# Varying a minibinder against dihydrofolate reductase

The target is dihydrofolate reductase from Actinomycetes.

Target sequence: MSDVSGAGKVVVNRAMSLDGFIAGPGHAMDWIFEYLTGDMFPEVMASTGAMLIGRGTYEVAKRMAGQGTPYDGGAQFVLTHEPPHEPDPAVTFLSCDIEEAVATARSAAGGKNLEILGADVAAQCLRRGLVDEILVYVVPVLLGDGVRFSPPSLDRIDLEPLSNTRSGAVTMLRFRVRK

Starting binder: MSDREIVEALREFARELGGFLERIAEREIRRRDPRAALHVVLMDVSRALGVPLDAVEEHFEKVAERR

Co-folded model of the target and the binder:
Amino acid sequence: MSDVSGAGKVVVNRAMSLDGFIAGPGHAMDWIFEYLTGDMFPEVMASTGAMLIGRGTYEVAKRMAGQGTPYDGGAQFVLTHEPPHEPDPAVTFLSCDIEEAVATARSAAGGKNLEILGADVAAQCLRRGLVDEILVYVVPVLLGDGVRFSPPSLDRIDLEPLSNTRSGAVTMLRFRVRK
Amino acid sequence: MSDREIVEALREFARELGGFLERIAEREIRRRDPRAALHVVLMDVSRALGVPLDAVEEHFEKVAERR
């Protein structure tokens, strides 16, 4: 069967502790910023053509700059069951199921990747088998508690390693998700 | 925060992360109003580092407070 990968890949990227947490208790994130550097930026920026984000991420962005701020990093799709009445020219609101949302946003990526932003959206995508690649930045910290990378009750997903590199003390691992 | 304070804090935030981000921040500061530049840079950081936008914003605010 021919590969339909001309629409690009659906990708999730996350910084995480060595022991698998993406945030500490109470969503503490300061430990991440002690290690992250600008060397991580170019690959993600070059490869992404669209983003699927949750309503929470949209509300944070709106608070910072208001509506209408163009973002050059790719087409923005906001998944929400309660889209605002007034359009926001910087985003497209989607109120459909996760499979349709991914298909729509992926088509807009112009052959580049669709980046999934937001823990809840990413969890939905993982549970439904919609993620093609995972990139993790492993920060050299053992946290012992916090918010896990894997959502609760996730069935086993096998991964194929694609690459590993270092940026300072951070190890960057990329995996293909086996379907 | 005033526009000038945003620009100064954004430069310091980008300097702490270094490299490519310093160039991105200066580009956005030159071509946008300061609040739009802030949004774009913090969104770039959030995407590139796999960190939620609200956590990036919180860290930015801590940098701004040190000034």

Every structure and outcome described here is computed rather than measured.

## Step 1. A36S

Applied to the starting binder, A36S is predicted to benefit binding. In helix 3, the alanine only grazes target A65 and T69. Serine rests against T69 and hydrogen-bonds to its backbone, suggesting that a small polar group suits this loop. The variant becomes the reference, the design to beat.

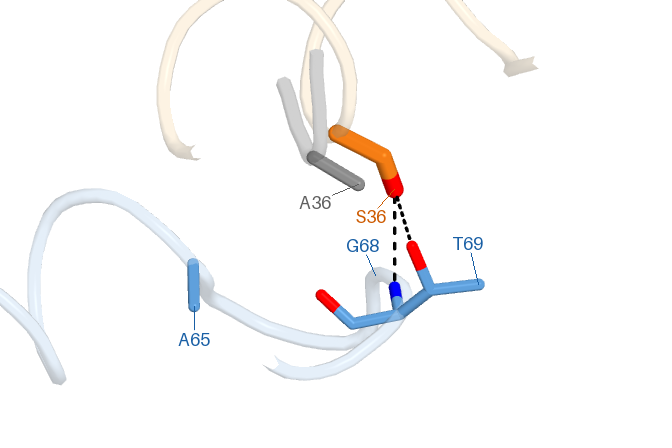
A36S near target A65, G68 and T69, with the old side chain gray, the new one orange and target residues blue. Here and below, any dashes link polar atoms that lie close in one sampled model; the description keeps to bonds found in a majority of the models.

## Step 2. V51I, V56Y and K62M

After V51I, V56Y and K62M, the binder is expected to hold the target far more loosely than the reference does. Loop position 51 trades target F33 for A15, M29 and I32, while the tyrosine in helix 4 leans on F33. Methionine cannot keep the lysine's salt bridge to target D30, which may outweigh the added nonpolar contact. The reference stands.

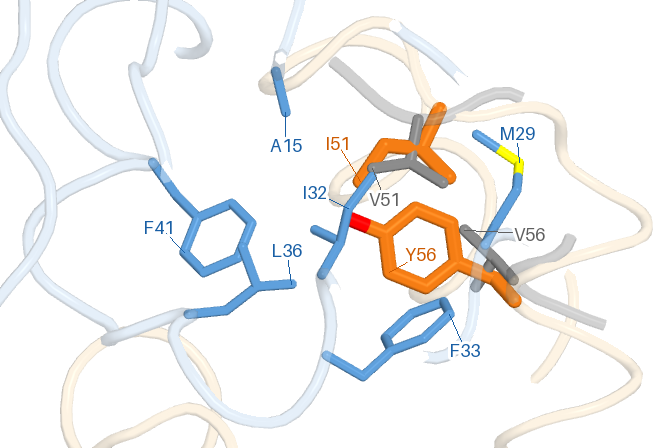
V51I and V56Y beside target A15, M29, I32 and F33.

## Step 3. R47M, A48Y and V56M

Together, R47M, A48Y and V56M hurt predicted binding. From helix 3, the arginine forms a salt bridge with target E115 and hydrogen bonds with T48 and Y71. Methionine keeps only nonpolar contact with target M51 and L117. The new tyrosine bonds to target Y71 and binder M56 meets target F33, but these gains apparently cannot offset the lost polar network. None is kept.

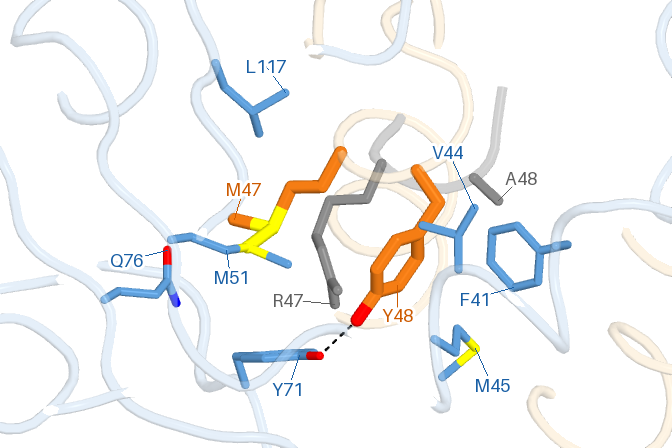
R47M and A48Y among target F41, M45, M51, Y71 and L117.

## Step 4. L38M, A48P and L49E

With L38M, A48P and L49E, modelled binding is far worse than that of the reference. The variant cannot be placed reliably, so its contacts are unknown. Proline may distort helix 3 where the alanine's backbone bonds to target Y137, and glutamate puts charge where leucine lay against target L36 and F41. All three are discarded.

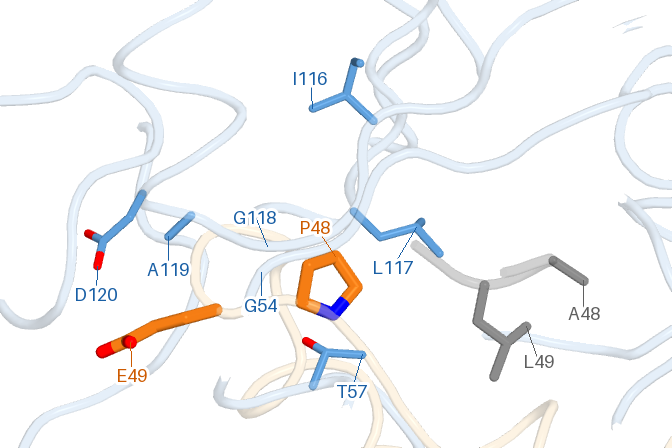
L49E and A48P, with the variant laid onto the earlier design's pose, near target T57, I116, L117 and G118.

## Step 5. F20A, L49H and E61R

Provided F20A, L49H and E61R are present, the binder's hold is predicted to tighten. Position 20, in helix 2, gives up target P42 and forms a backbone hydrogen bond with G38. Histidine keeps the leucine's contact with target L36 and adds a bond to the T37 backbone. Position 61 makes no lasting contact either way.

Closer pairing with this target loop may explain the gain, although no replacement is tested alone and binder S36 loses its hydrogen bond. This variant becomes the reference.

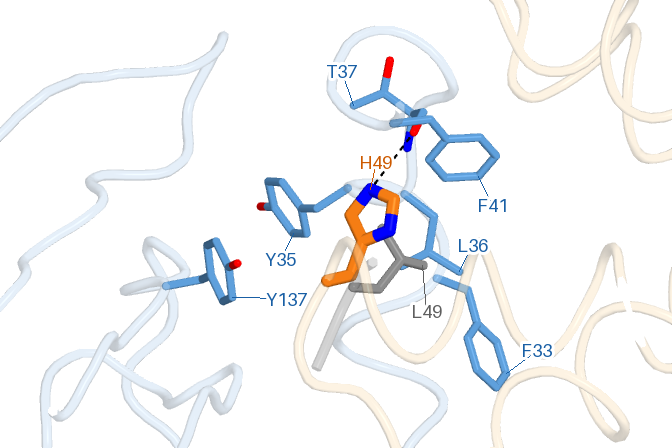
L49H beside target L36, T37 and F41.

## Step 6. R23E, H39Q, D44R and V56L

The predicted affinity conferred by R23E, H39Q, D44R and V56L exceeds that of the reference. In helix 3, glutamine exchanges the histidine's bond to target T69 for bonds to the backbones of A61 and Q67. Its flexible amide plausibly suits this helix end, though the credit cannot be separated.

Position 44 leaves target F41, M45 and Y71 for M40. Binder L56 brushes target F33 and L36, and position 23 stays off the interface. All four replacements enter the reference.

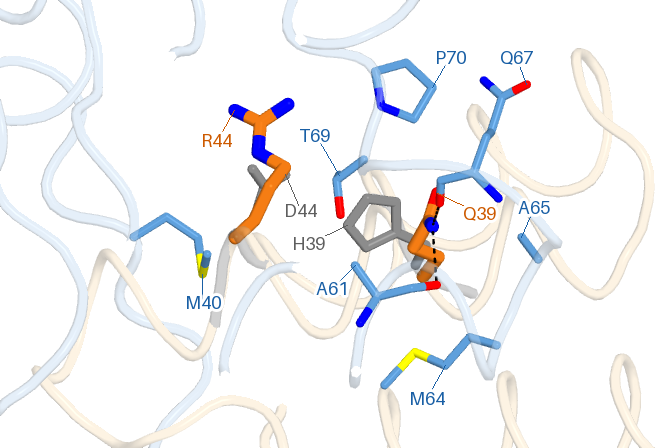
H39Q and D44R with target M40, A61, M64, Q67 and T69.

## Step 7. Q39R, V51I and D54E

Applied to this binder, Q39R, V51I and D54E are predicted to be strongly detrimental. Arginine bonds to the backbones of target T69 and P70 instead of A61 and Q67. Isoleucine adds target F33 and L36 to its contact with I32, and position 54 stays against V60. The longer arginine may unsettle the fit, since binder R32 and V40 both lose target P70. The reference is unchanged.

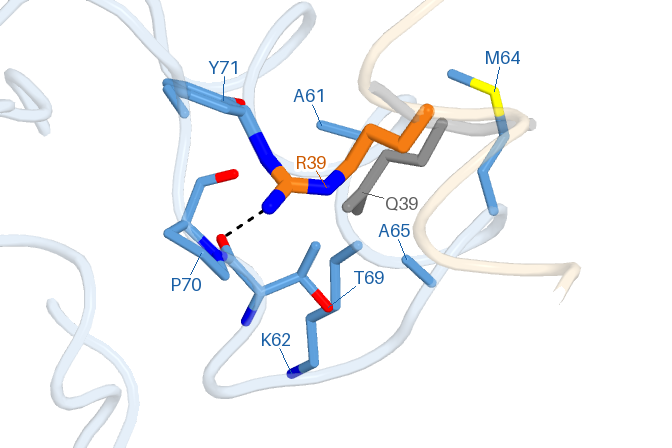
Q39R near target A61, M64, T69, P70 and Y71.

## Step 8. A48I

After A48I alone, the modelled hold is much looser than that of the reference. The backbone bond to target Y137 survives, but the side chain meets F41 and V44 instead of M40. Binder L21 and I24 also switch from target M40 to F41. A bulky, branched residue seems to disturb the packing that alanine permits, so alanine stays.

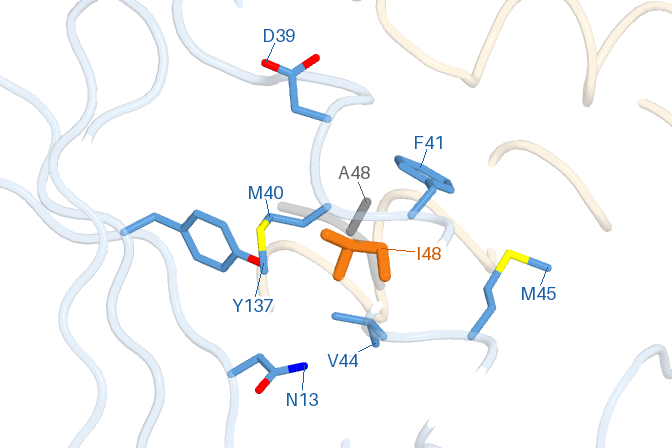
A48I among target M40, F41, V44 and Y137.

## Step 9. R35W, Q39T, L42W and R47Q

The combination of R35W, Q39T, L42W and R47Q hurts computed binding. Both tryptophans broaden contact with the target helix bearing M64, but binder L53 loses its hold there. The short threonine lacks the bonds to target A61 and Q67, and glutamine at 47 offers a hydrogen bond to target E115 in place of a salt bridge. Any of these losses could contribute, and the set is dropped.

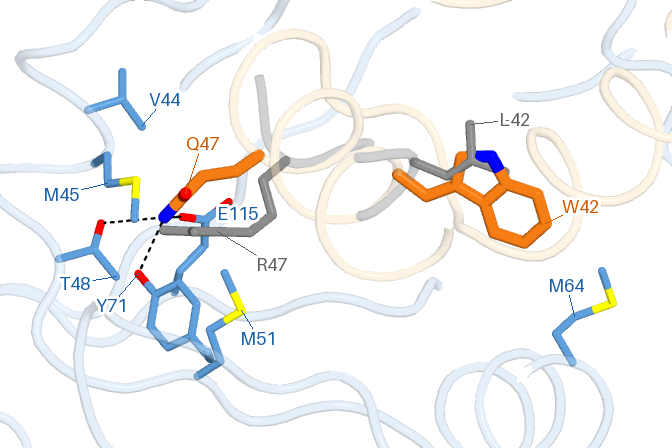
R47Q and L42W with target T48, M64, Y71 and E115.

## Step 10. L42Q

With L42Q, binding is expected to be far worse than that of the reference. Both side chains lie against target M64 from helix 3, and little else changes, so the contacts alone do not explain the drop. A polar amide is probably a poorer partner for methionine than leucine is. Leucine is retained.

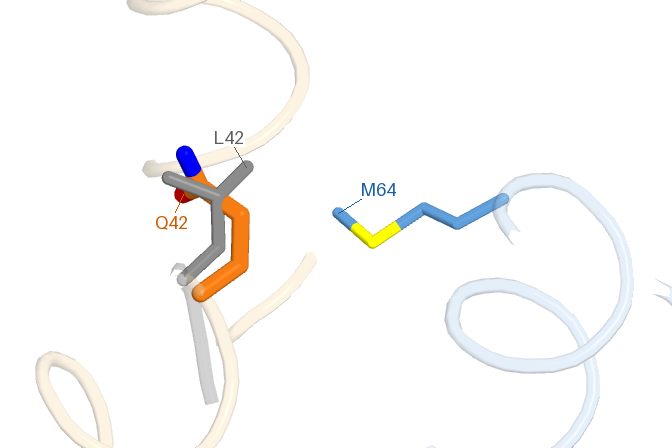
L42Q beside target M64.

## Step 11. L17H, L21F, V40I and A48E

Provided L17H, L21F, V40I and A48E are present, the predicted hold loosens sharply. In helix 1, histidine loses target T37 but bonds to the L36 backbone. Phenylalanine spreads from target M40 across L36 to G38, and position 40 stays on P70. Glutamate bonds to the target F41 backbone, yet brings charge and bulk between M40 and M45, a plausible cost. None is carried forward.

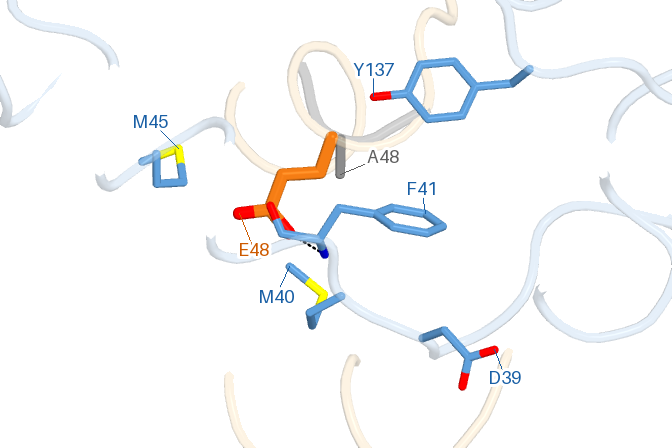
A48E near target M40, F41, M45 and Y137.

## Step 12. A48V, H49K, G50Q and H59A

The predicted affinity conferred by A48V, H49K, G50Q and H59A trails the reference by a wide margin. No dependable arrangement emerges, leaving the cause uncertain. In the reference, binder positions 48 to 50 bond to target Y137, T37, D39, R14 and A15, and binder H59 touches target F33. Larger residues at 48 and 50 may obstruct this close backbone approach. The reference stands.

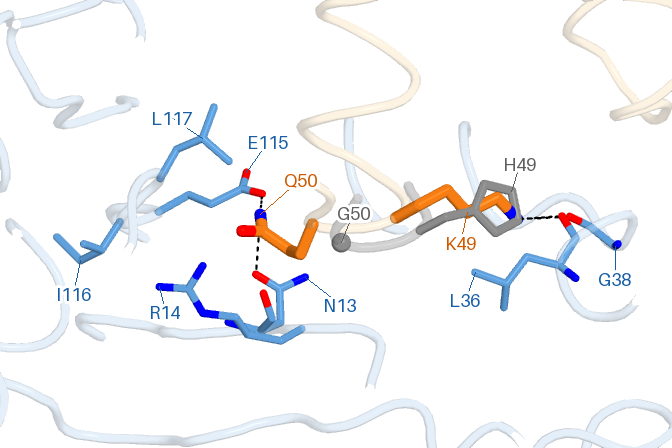
H49K and G50Q near target N13, R14, L36 and E115.

## Step 13. A20V, Q39R, D54E and L56V

Applied together, A20V, Q39R, D54E and L56V are predicted to be highly detrimental. Position 20 loses its backbone bond to target G38, and arginine makes neither of the glutamine's bonds to A61 and Q67. Position 54 keeps target V60, while 56 settles on F33. The missing hydrogen bonds offer a likely explanation, and the variant is set aside.

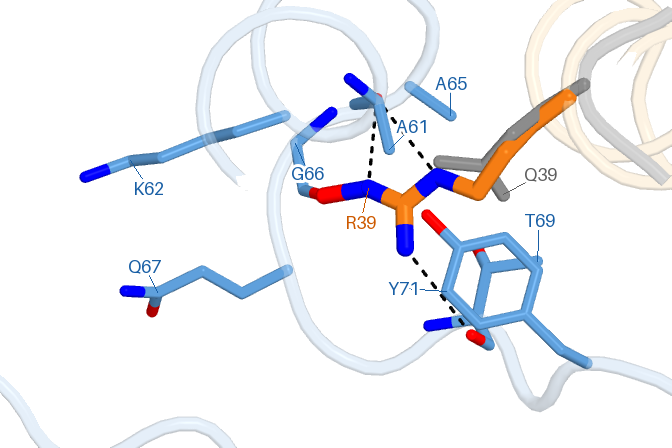
Q39R near target A61, A65, Q67 and T69.

## Step 14. L17F, A20F, A48S and L53Y

After L17F, A20F, A48S and L53Y, the binder is expected to hold more loosely than the reference does. In helix 4, tyrosine keeps the leucine's contacts and adds target T57 and a hydrogen bond to T69. However, position 17 loses target T37, and positions 20 and 48 lose their backbone bonds to G38 and Y137. These losses may mask any benefit from tyrosine. No replacement is kept.

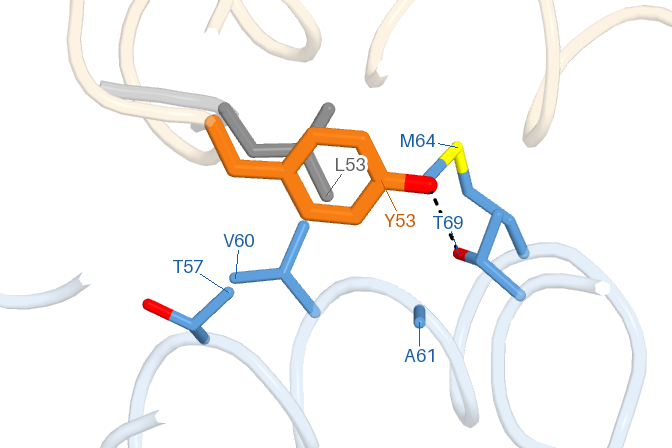
L53Y among target T57, V60, A61, M64 and T69.

## Step 15. L17R, Q39R, H49I and H59R

The set L17R, Q39R, H49I and H59R badly hurts predicted binding. Positions 17 and 59 keep their partners, but the binder shifts on the target. Arginine at 39 bonds to the target M64 backbone instead of A61 and Q67. Isoleucine gains a backbone bond to target A15 but lacks the histidine's bonds to T37 and D39, which may help fix the binder's position. The reference is unchanged.

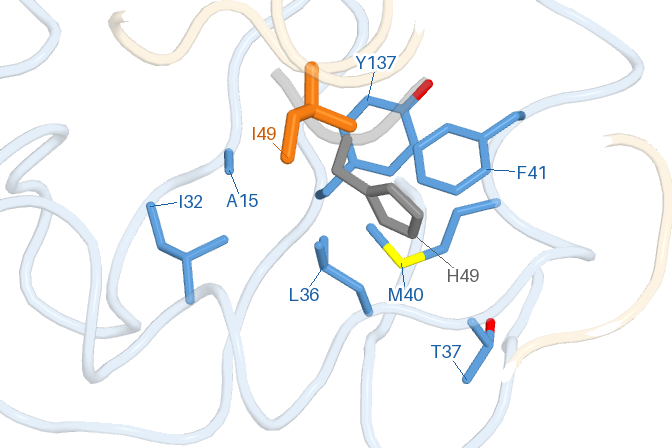
H49I near target A15, L36, T37, F41 and Y137.

## What the predictions favor

The best design is the reference from step 6, predicted to bind far better than the start, with a confidently modelled interface. It carries F20A, R23E, A36S, H39Q, D44R, L49H, V56L and E61R.

Final binder: MSDREIVEALREFARELGGALEEIAEREIRRRDPRSALQVVLMRVSRAHGVPLDALEEHFRKVAERR

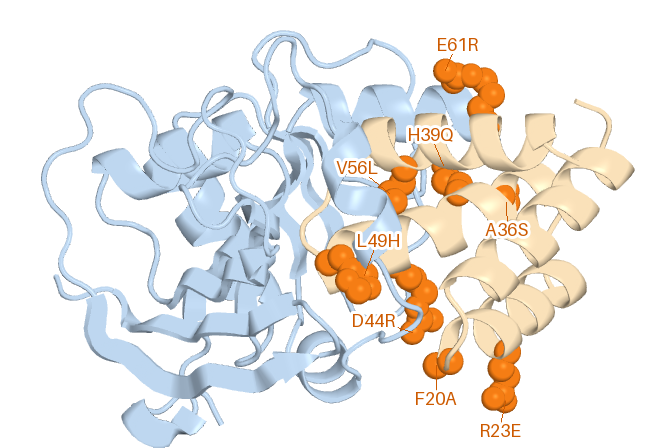
The whole final complex, with the target pale blue, the binder pale orange and side chains that differ from the start as orange spheres.

Binder helix 3 and the following loop carry much of the interface. The predictions favor arginine at 47 for target E115, alanine at 48 beside target M40, and glycine at 50 against target R14 and A15. Glutamine at 39, histidine at 49 and alanine at 20 supply hydrogen bonds to the target backbone. Serine at 36 is favored when introduced, although its bond does not persist. Nonpolar contact comes from binder L42 and L53 around target M64, and from binder L21 and I24 on target M40.

The clearest things to avoid, each tested alone, are a bulky isoleucine at 48 and a polar glutamine at 42. Arginine at 39, isoleucine at 51 and loss of the arginine at 47 are also disfavored, though only in combinations. Overall, the predictions favor preserving backbone hydrogen bonds and close nonpolar fit over enlarging side chains to touch more of the target.